Shaping a nanobody against a HEPN domain-containing protein

The target is a HEPN domain-containing protein, and the sequence used here may be just one domain of it. The site is an almost entirely helical surface that mixes charged, polar and hydrophobic side chains.

Target sequence: MPIVKAKSEENIIAANLLVDNGKLASSIHCLYYSCFQLSKYVLAHYEGFSYDIQDRETKSVDSHFYISSHISDKLSQKNRFYGIDYNTYHSTLKMLRKRADYSNEEITDRDVARAKDNAEKLNKLLTEKYGIL

The binder is a 120-residue nanobody with three binding loops, CDR1, CDR2 and CDR3. Residues are numbered sequentially along each chain, not by an antibody convention.

Starting nanobody: EVQLVESGGGLVQPGGSLRLSCTTSTSIFRFFNMGWYRQAPGKQRELVASIGPFGSTIYADSMKGRFTISRDNARNTVFLEMNNLTTEDTAVYYCNALGVDDEGRLLDYWGQGTQVTVSS

Computed backbone of the complex, before any changes:
Amino acid sequence: MPIVKAKSEENIIAANLLVDNGKLASSIHCLYYSCFQLSKYVLAHYEGFSYDIQDRETKSVDSHFYISSHISDKLSQKNRFYGIDYNTYHSTLKMLRKRADYSNEEITDRDVARAKDNAEKLNKLLTEKYGIL
Amino acid sequence: EVQLVESGGGLVQPGGSLRLSCTTSTSIFRFFNMGWYRQAPGKQRELVASIGPFGSTIYADSMKGRFTISRDNARNTVFLEMNNLTTEDTAVYYCNALGVDDEGRLLDYWGQGTQVTVSS
Repeated sequence: MPIVKAKSEENIIAANLLVDNGKLASSIHCLYYSCFQLSKYVLAHYEGFSYDIQDRETKSVDSHFYISSHISDKLSQKNRFYGIDYNTYHSTLKMLRKRADYSNEEITDRDVARAKDNAEKLNKLLTEKYGIL
Repeated sequence: EVQLVESGGGLVQPGGSLRLSCTTSTSIFRFFNMGWYRQAPGKQRELVASIGPFGSTIYADSMKGRFTISRDNARNTVFLEMNNLTTEDTAVYYCNALGVDDEGRLLDYWGQGTQVTVSS
């Protein structure tokens, strides 16, 4: 298993442990980065955006924007709505992660449930459309 | 509020060509998936072509080879070049913008449509 994919799976395990221990904000942080890492893996292994290319292209451009924009574009080549679906899940997770990491607002169980739902949908979208076992 | 304004429709003879344009004033145009749909009388609205922010394109099977979608992000404009038109292409053509905001909400905007009529 490629290291980036293994790190993505590790972050899912960590998110579940954090929820089980009432660490809701940290759980959302892990869910977001799991999906980010899976997106990097897909671009590198299925779309020709090697990790070296990604590193060079993001020296002066936000890496989260670069990765999400390119994976969404590649999904849109398959079906117009696959890119839209990706953007919906990613934007929701990104908003929740920003609240979890930076805001002075309490993170609720509903926020975690919403983050888990979007992370599962994003994961399923990528694994199904790219045939990842 | 996002407004989409179509232009370039009209009457054309079979075998002719038209170029449709759709312009918007929004600064976030470059992030939208832009599309052209059409609706003939008594028919359902159908996708003709779409183009993603980075130029990825999809064409309905019946339009392949005859129609070309393109975008000019500097002018916030999407185009549909229609060639070798037949009477079957007679319809109202609609511009559509699909996007997602920073909170994960769907943005789905439609123009008012422009009539294309292919007739002798």

The site runs from the target's Phe65 to Met95, with Arg114 also bordering it. At the start, CDR1 reaches the target's Phe65 and Arg80, CDR2 lies along Ser69 to Arg80, and CDR3 covers Arg80 to Thr88. Every complex here is a computer model, and every binding outcome is a prediction drawn from it, not a measurement. Each trial changes the nanobody and is compared with the baseline, the best design up to that point.

1. What happens with G35H/I58L/L98W, a change in each loop? Result: Computed binding goes down sharply, and the starting design remains the baseline. The variant has no reliable pose, so only the old contacts can guide us. The binder's Gly35 sits at the edge of the target's Arg80, its Ile58 rests on Gln77, Asn79 and Arg80, and its Leu98 lies against Arg80, Phe81 and Ile84. New rings at 35 and 98 may crowd Arg80, but this trial cannot single out one change.

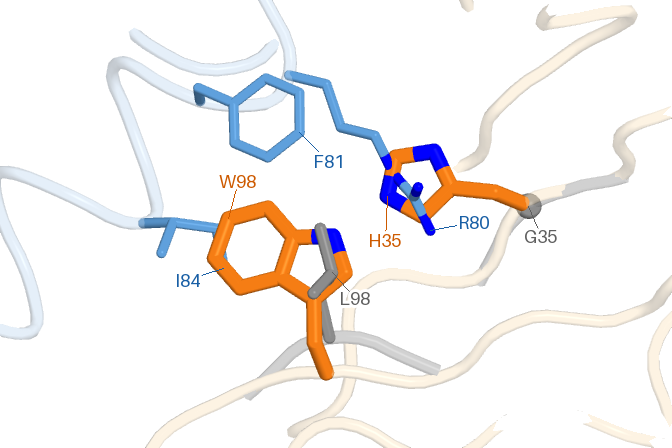
L98W and G35H, laid onto the earlier design's pose near the target's Arg80, Phe81 and Ile84; in close-ups, old side chains are gray, new ones orange and target residues blue. Each close-up shows one of several predicted models, with close polar atoms joined by dashes; some don't hold up in repeat predictions, and the text doesn't count them.

2. How does L98I fare, trading one CDR3 side chain for its isomer? Result: Computed binding stays about level, and the baseline keeps leucine. The binder's Ile98 meets the same target residues as before, Arg80, Phe81 and Ile84, although its Asn96 loses a backbone hydrogen bond to Arg80. This patch seems to accept either branching pattern in a hydrophobic side chain of this size.

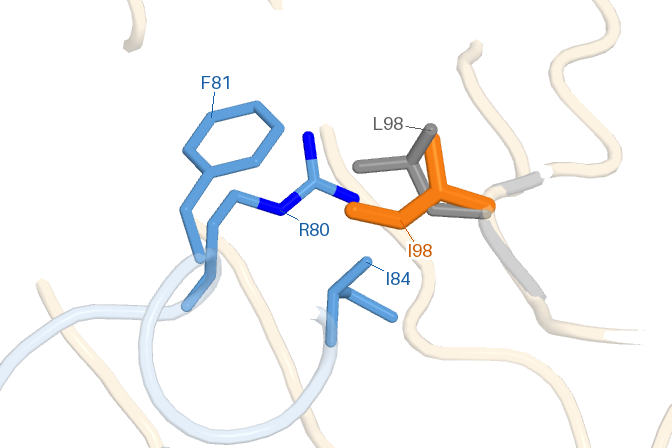
L98I beside the target's Arg80, Phe81 and Ile84.

3. What comes of F32N/N33D/S56G, in CDR1 and CDR2? Result: The variant is superior by the score and becomes the baseline, carrying all three changes forward. The binder's Phe32 has no consistent partner, whereas Asn32 packs against the target's Ile84 and hydrogen-bonds to Asn87 and the backbone of Gly83. At binder position 33, asparagine's hydrogen bonds to Arg80 give way to a salt bridge from aspartate, a natural match for that positive charge. Gly56 gives up serine's hydrogen bond to the target's Asp73 and only grazes Gln77.

Elsewhere, the binder's Leu47 gains contact with Arg80, Val100 with Ile84, and Asp101 with Ser91 through a backbone hydrogen bond. Its Ile58 leaves Arg80, and Asn96 loses its backbone bond there. The new polar pairings in CDR1 plausibly help, but the credit belongs to the set.

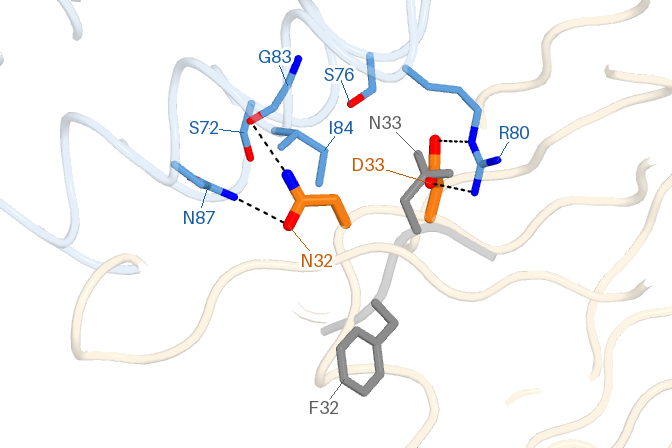
N33D and F32N among the target's Ser76, Arg80, Gly83, Ile84 and Asn87.

4. What does L106R do, placing a positive charge in CDR3? Result: Computed binding goes down, so Leu106 stays. The binder's leucine rests against the target's Ile84. Arginine keeps that contact and adds a salt bridge to Asp85 and a hydrogen bond to Thr88, so the contacts alone do not explain the loss. Perhaps immobilizing a long, charged side chain and stripping away its water costs more than the new bonds return.

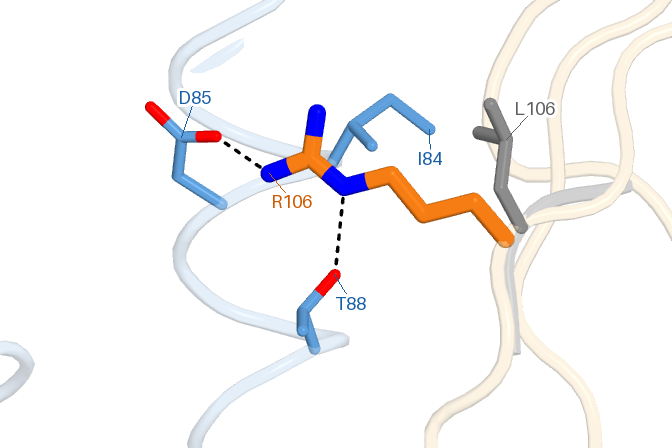
L106R with the target's Ile84, Asp85 and Thr88.

5. And G52S, which adds a small polar side chain to CDR2? Result: This design is inferior by the score, and the baseline holds. The binder's Gly52 only brushes the target's Asp73, while serine forms a hydrogen bond with it. Meanwhile, the binder's Leu47 loses contact with Arg80. One reading is that the loop needs glycine's small size or backbone freedom, and that a side chain here shifts how the nanobody sits.

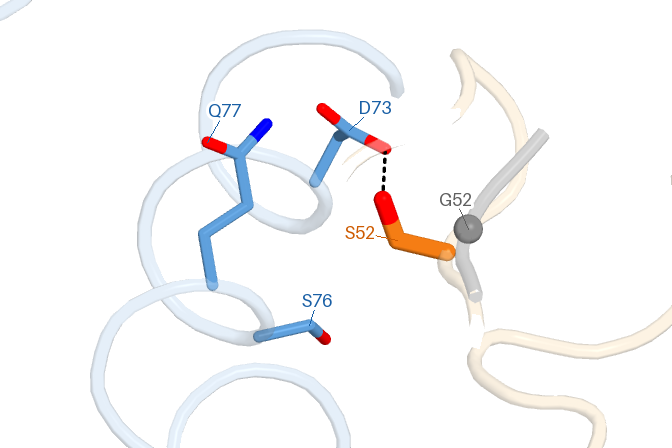
G52S near the target's Asp73, Ser76 and Gln77.

6. Where does D33E/G35R/V100D lead, with its charged residues in CDR1 and CDR3? Result: Computed binding goes down steeply, and the baseline is unchanged. No dependable complex emerges. Glutamate would lengthen the binder side chain that pairs with the target's Arg80, and Arg35 would bring a bulky like charge close to that arginine. Asp100 would put a charge where valine lies against the target's Ile84, Asn87 and Thr88. Any of these could contribute.

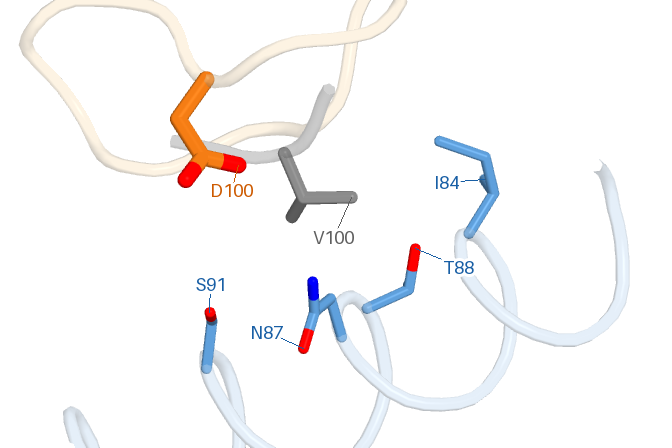
V100D, laid onto the earlier design's pose beside the target's Ile84, Asn87, Thr88 and Ser91.

7. What is the effect of S50Y/I58F/L106Y, which brings aromatic rings into CDR2 and CDR3? Result: The variant is far inferior by the score and is set aside. In the baseline, the binder's Ser50 touches the target's Arg80, Ile58 lies on Gln77 and Asn79, and Leu106 meets Ile84. Each replacement is larger than a residue already in contact, so crowding is a reasonable guess. The modeled pose is too uncertain to show where.

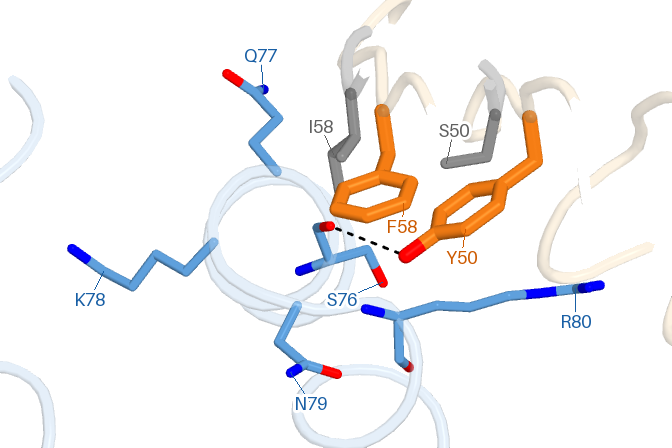
I58F and S50Y by the target's Gln77, Asn79 and Arg80.

8. How does CDR2 respond to G52P? Result: There is a large fall in computed binding, and Gly52 stays. The light touch of the binder's glycine on the target's Asp73 has no counterpart to inspect, because the variant cannot be placed with confidence. Proline adds bulk and restricts the backbone. Taken with serine in trial 5, it suggests that this position needs the room or flexibility of glycine.

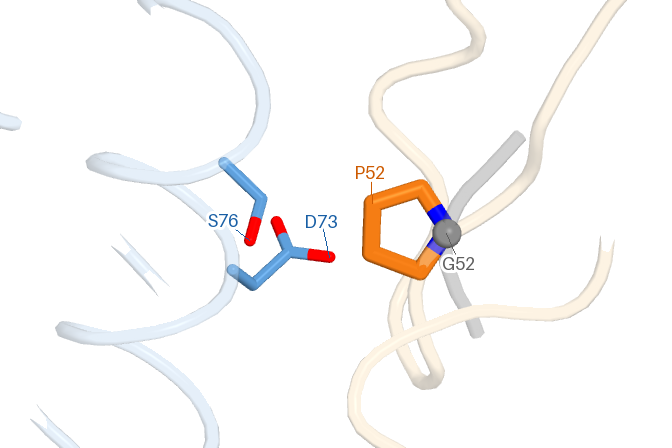
G52P next to the target's Asp73 and Ser76.

9. What follows from F54A/I58F/L98R, across CDR2 and CDR3? Result: By the score it is much inferior, leaving the baseline in place. Its pose is unresolved. Alanine removes the binder ring that lies over the target's Ser69, His70 and Asp73, and Phe58 adds bulk by Gln77 and Asn79. Arg98 would set a positive charge against the target's Arg80 and the hydrophobic Phe81 and Ile84. Lost packing and charge repulsion are both plausible, and cannot be separated here.

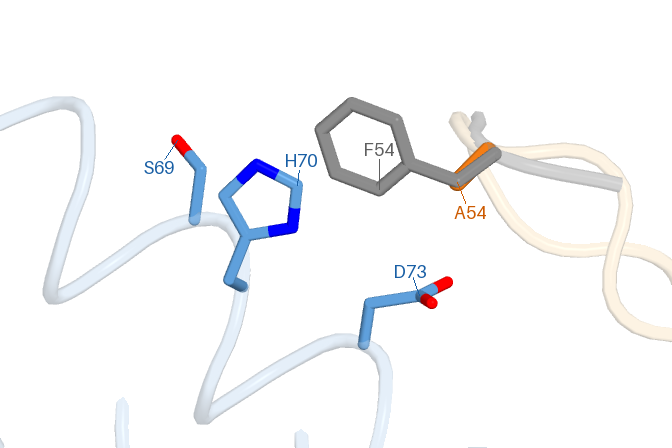
F54A, laid onto the earlier design's pose at the target's Ser69, His70 and Asp73.

10. What about I58Q/G104A/L106N, in the same two loops? Result: Computed binding again goes down a long way, and none of the changes is kept. The model offers no trustworthy arrangement. Polar amides replace the binder's Ile58, which rests on the target's Gln77 and Asn79, and its Leu106, which rests on Ile84. Alanine adds a methyl group where the binder's Gly104 skims Thr88, Ser91 and Thr92. The cause may be weaker hydrophobic packing, a disturbed loop, or both.

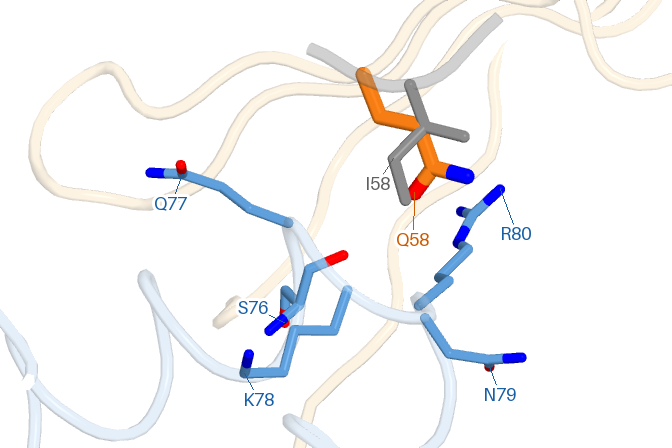
I58Q alongside the target's Gln77, Asn79 and Arg80.

11. What does G104Y do by itself in CDR3? Result: The design is heavily inferior by the score, so the baseline retains glycine. The binder's Gly104 makes only slight contact with the target's Thr88, Ser91 and Thr92, yet tyrosine leaves no convincing pose. This time a single change is responsible. The loop may pass too close to the helix for a side chain, or may need a bend that glycine makes easily.

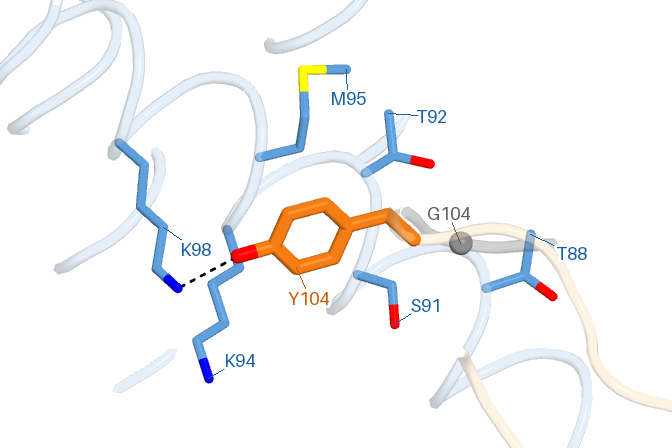
G104Y near the target's Thr88, Ser91, Thr92 and Met95.

12. How does P53R turn out, in CDR2? Result: Computed binding goes up, and this variant is the new baseline. The binder's Pro53 hardly reaches the target's Asp73, whereas Arg53 makes a backbone hydrogen bond to it. The binder's Phe29 also comes to rest on the target's Phe65. Proline has no backbone NH to donate, so replacing it plausibly lets the loop engage the aspartate. Arginine's charge may suit the acidic neighbor too, but no salt bridge appears.

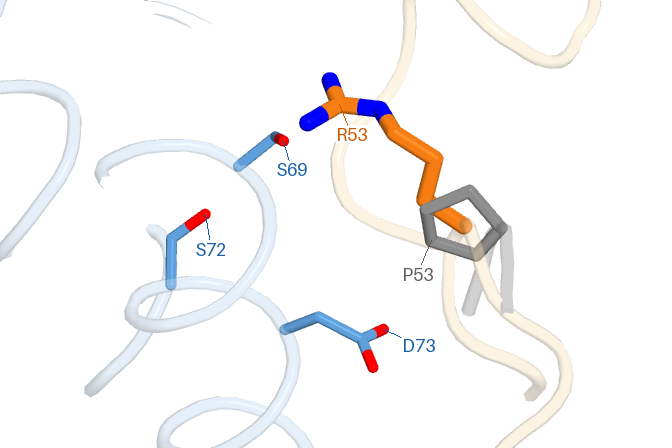
P53R with the target's Ser69, Ser72 and Asp73.

13. What do we get from F54W/I58V/D102Q, in CDR2 and CDR3? Result: The score is essentially unchanged, and the baseline stands. The binder's Trp54 covers the target's Ser69, His70 and Asp73 as phenylalanine does, gaining a hydrogen bond to Ser69 but losing the backbone bond Phe54 now makes to Asp73. Val58 keeps isoleucine's contact with the target's Gln77. Gln102, like the aspartate before it, stays at the fringe of Ser91 and Met95. These changes appear tolerated, though gains and losses could be canceling.

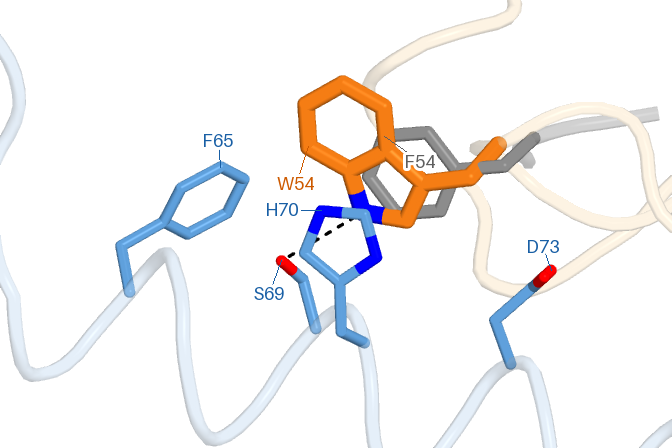
F54W against the target's Phe65, Ser69, His70 and Asp73.

14. What is the outcome of M34Q/L98Y/G104N, in CDR1 and CDR3? Result: Computed binding goes down markedly, and the changes are dropped. With no credible pose, we must reason from the baseline. The binder's Met34 scarcely meets the target's Arg80 and typically points into a nanobody's core, where glutamine could be disruptive. Tyr98 would enlarge the side chain against the target's Arg80, Phe81 and Ile84. Asn104 replaces the glycine near Thr88, Ser91 and Thr92 that proves sensitive in trial 11.

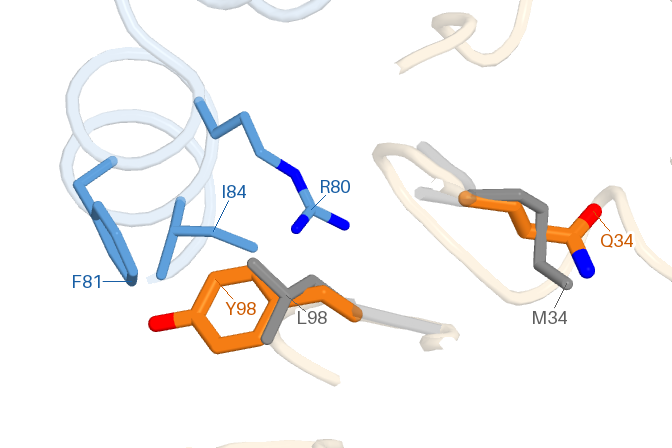
L98Y and M34Q, laid onto the earlier design's pose near the target's Arg80, Phe81 and Ile84.

15. How does F54N/N96F/L98D compare, with changes in CDR2 and CDR3? Result: It is inferior by a wide margin in the score, and the baseline stays. Here too the complex is uncertain. The binder's Asn54 lacks the ring that covers the target's Ser69, His70 and Asp73, and Phe96 cannot supply asparagine's side-chain hydrogen bonding to Arg80. Asp98 might attract Arg80, but would also put a charge against Phe81 and Ile84. The share of each change is unknown.

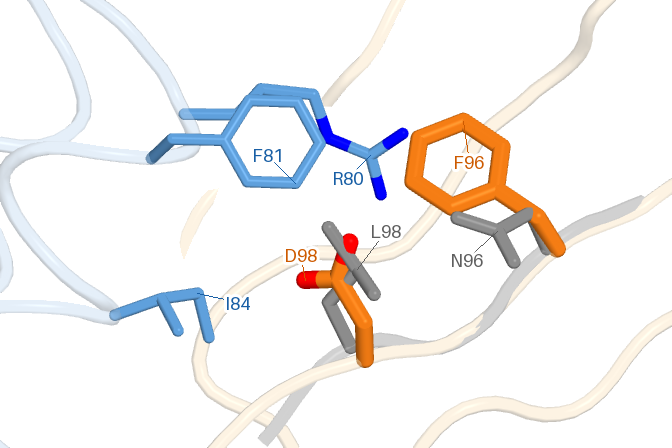
L98D and N96F, laid onto the earlier design's pose beside the target's Arg80, Phe81 and Ile84.

The best design overall comes from trial 12 and carries F32N/N33D/P53R/S56G. Its computed binding is far superior to that of the start, and its interface is modeled with confidence.

Final nanobody: EVQLVESGGGLVQPGGSLRLSCTTSTSIFRFNDMGWYRQAPGKQRELVASIGRFGGTIYADSMKGRFTISRDNARNTVFLEMNNLTTEDTAVYYCNALGVDDEGRLLDYWGQGTQVTVSS

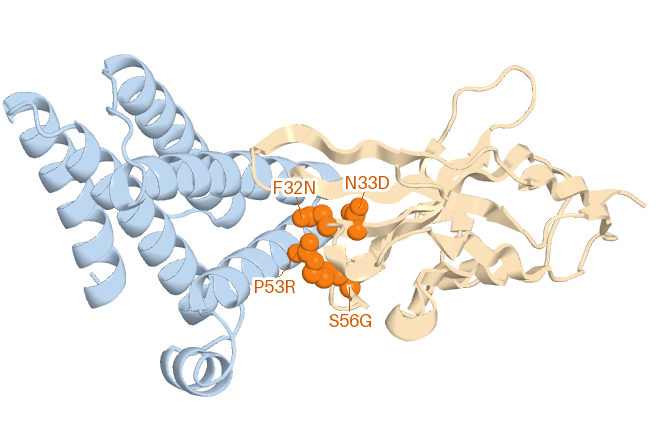
The whole final complex, with the target pale blue, the binder pale orange and side chains that differ from the start as orange spheres.

So what does this target want from a binder? The predictions favor a close fit around its Arg80, with an acidic Asp33, hydrogen bonds from Tyr37 and Asn96, and packing from Leu47 and Ser50. Next door, the target's Phe81 and Ile84 suit a medium-sized aliphatic residue, leucine or isoleucine, at binder position 98, with Val100 and Leu106 also on Ile84. The binder's polar Asn32 finishes hydrogen-bonded to the target's Ser76 and Asn87, and Asp101 holds its backbone bond to Ser91. Around the target's Asp73, the models favor arginine over proline at 53 and accept either phenylalanine or tryptophan at 54. A branched hydrophobic residue at 58 covers the target's Gln77, and the binder's Phe29 meets Phe65.

The predictions argue most directly against serine or proline at 52, tyrosine at 104 and arginine at 106, so both glycines and the leucine are worth keeping. Extra bulk around the target's Arg80, charged or aromatic residues at 98 and loss of the ring at 54 also look unfavorable, though they appear only in combinations. An added hydrogen bond or salt bridge does not by itself ensure better predicted binding.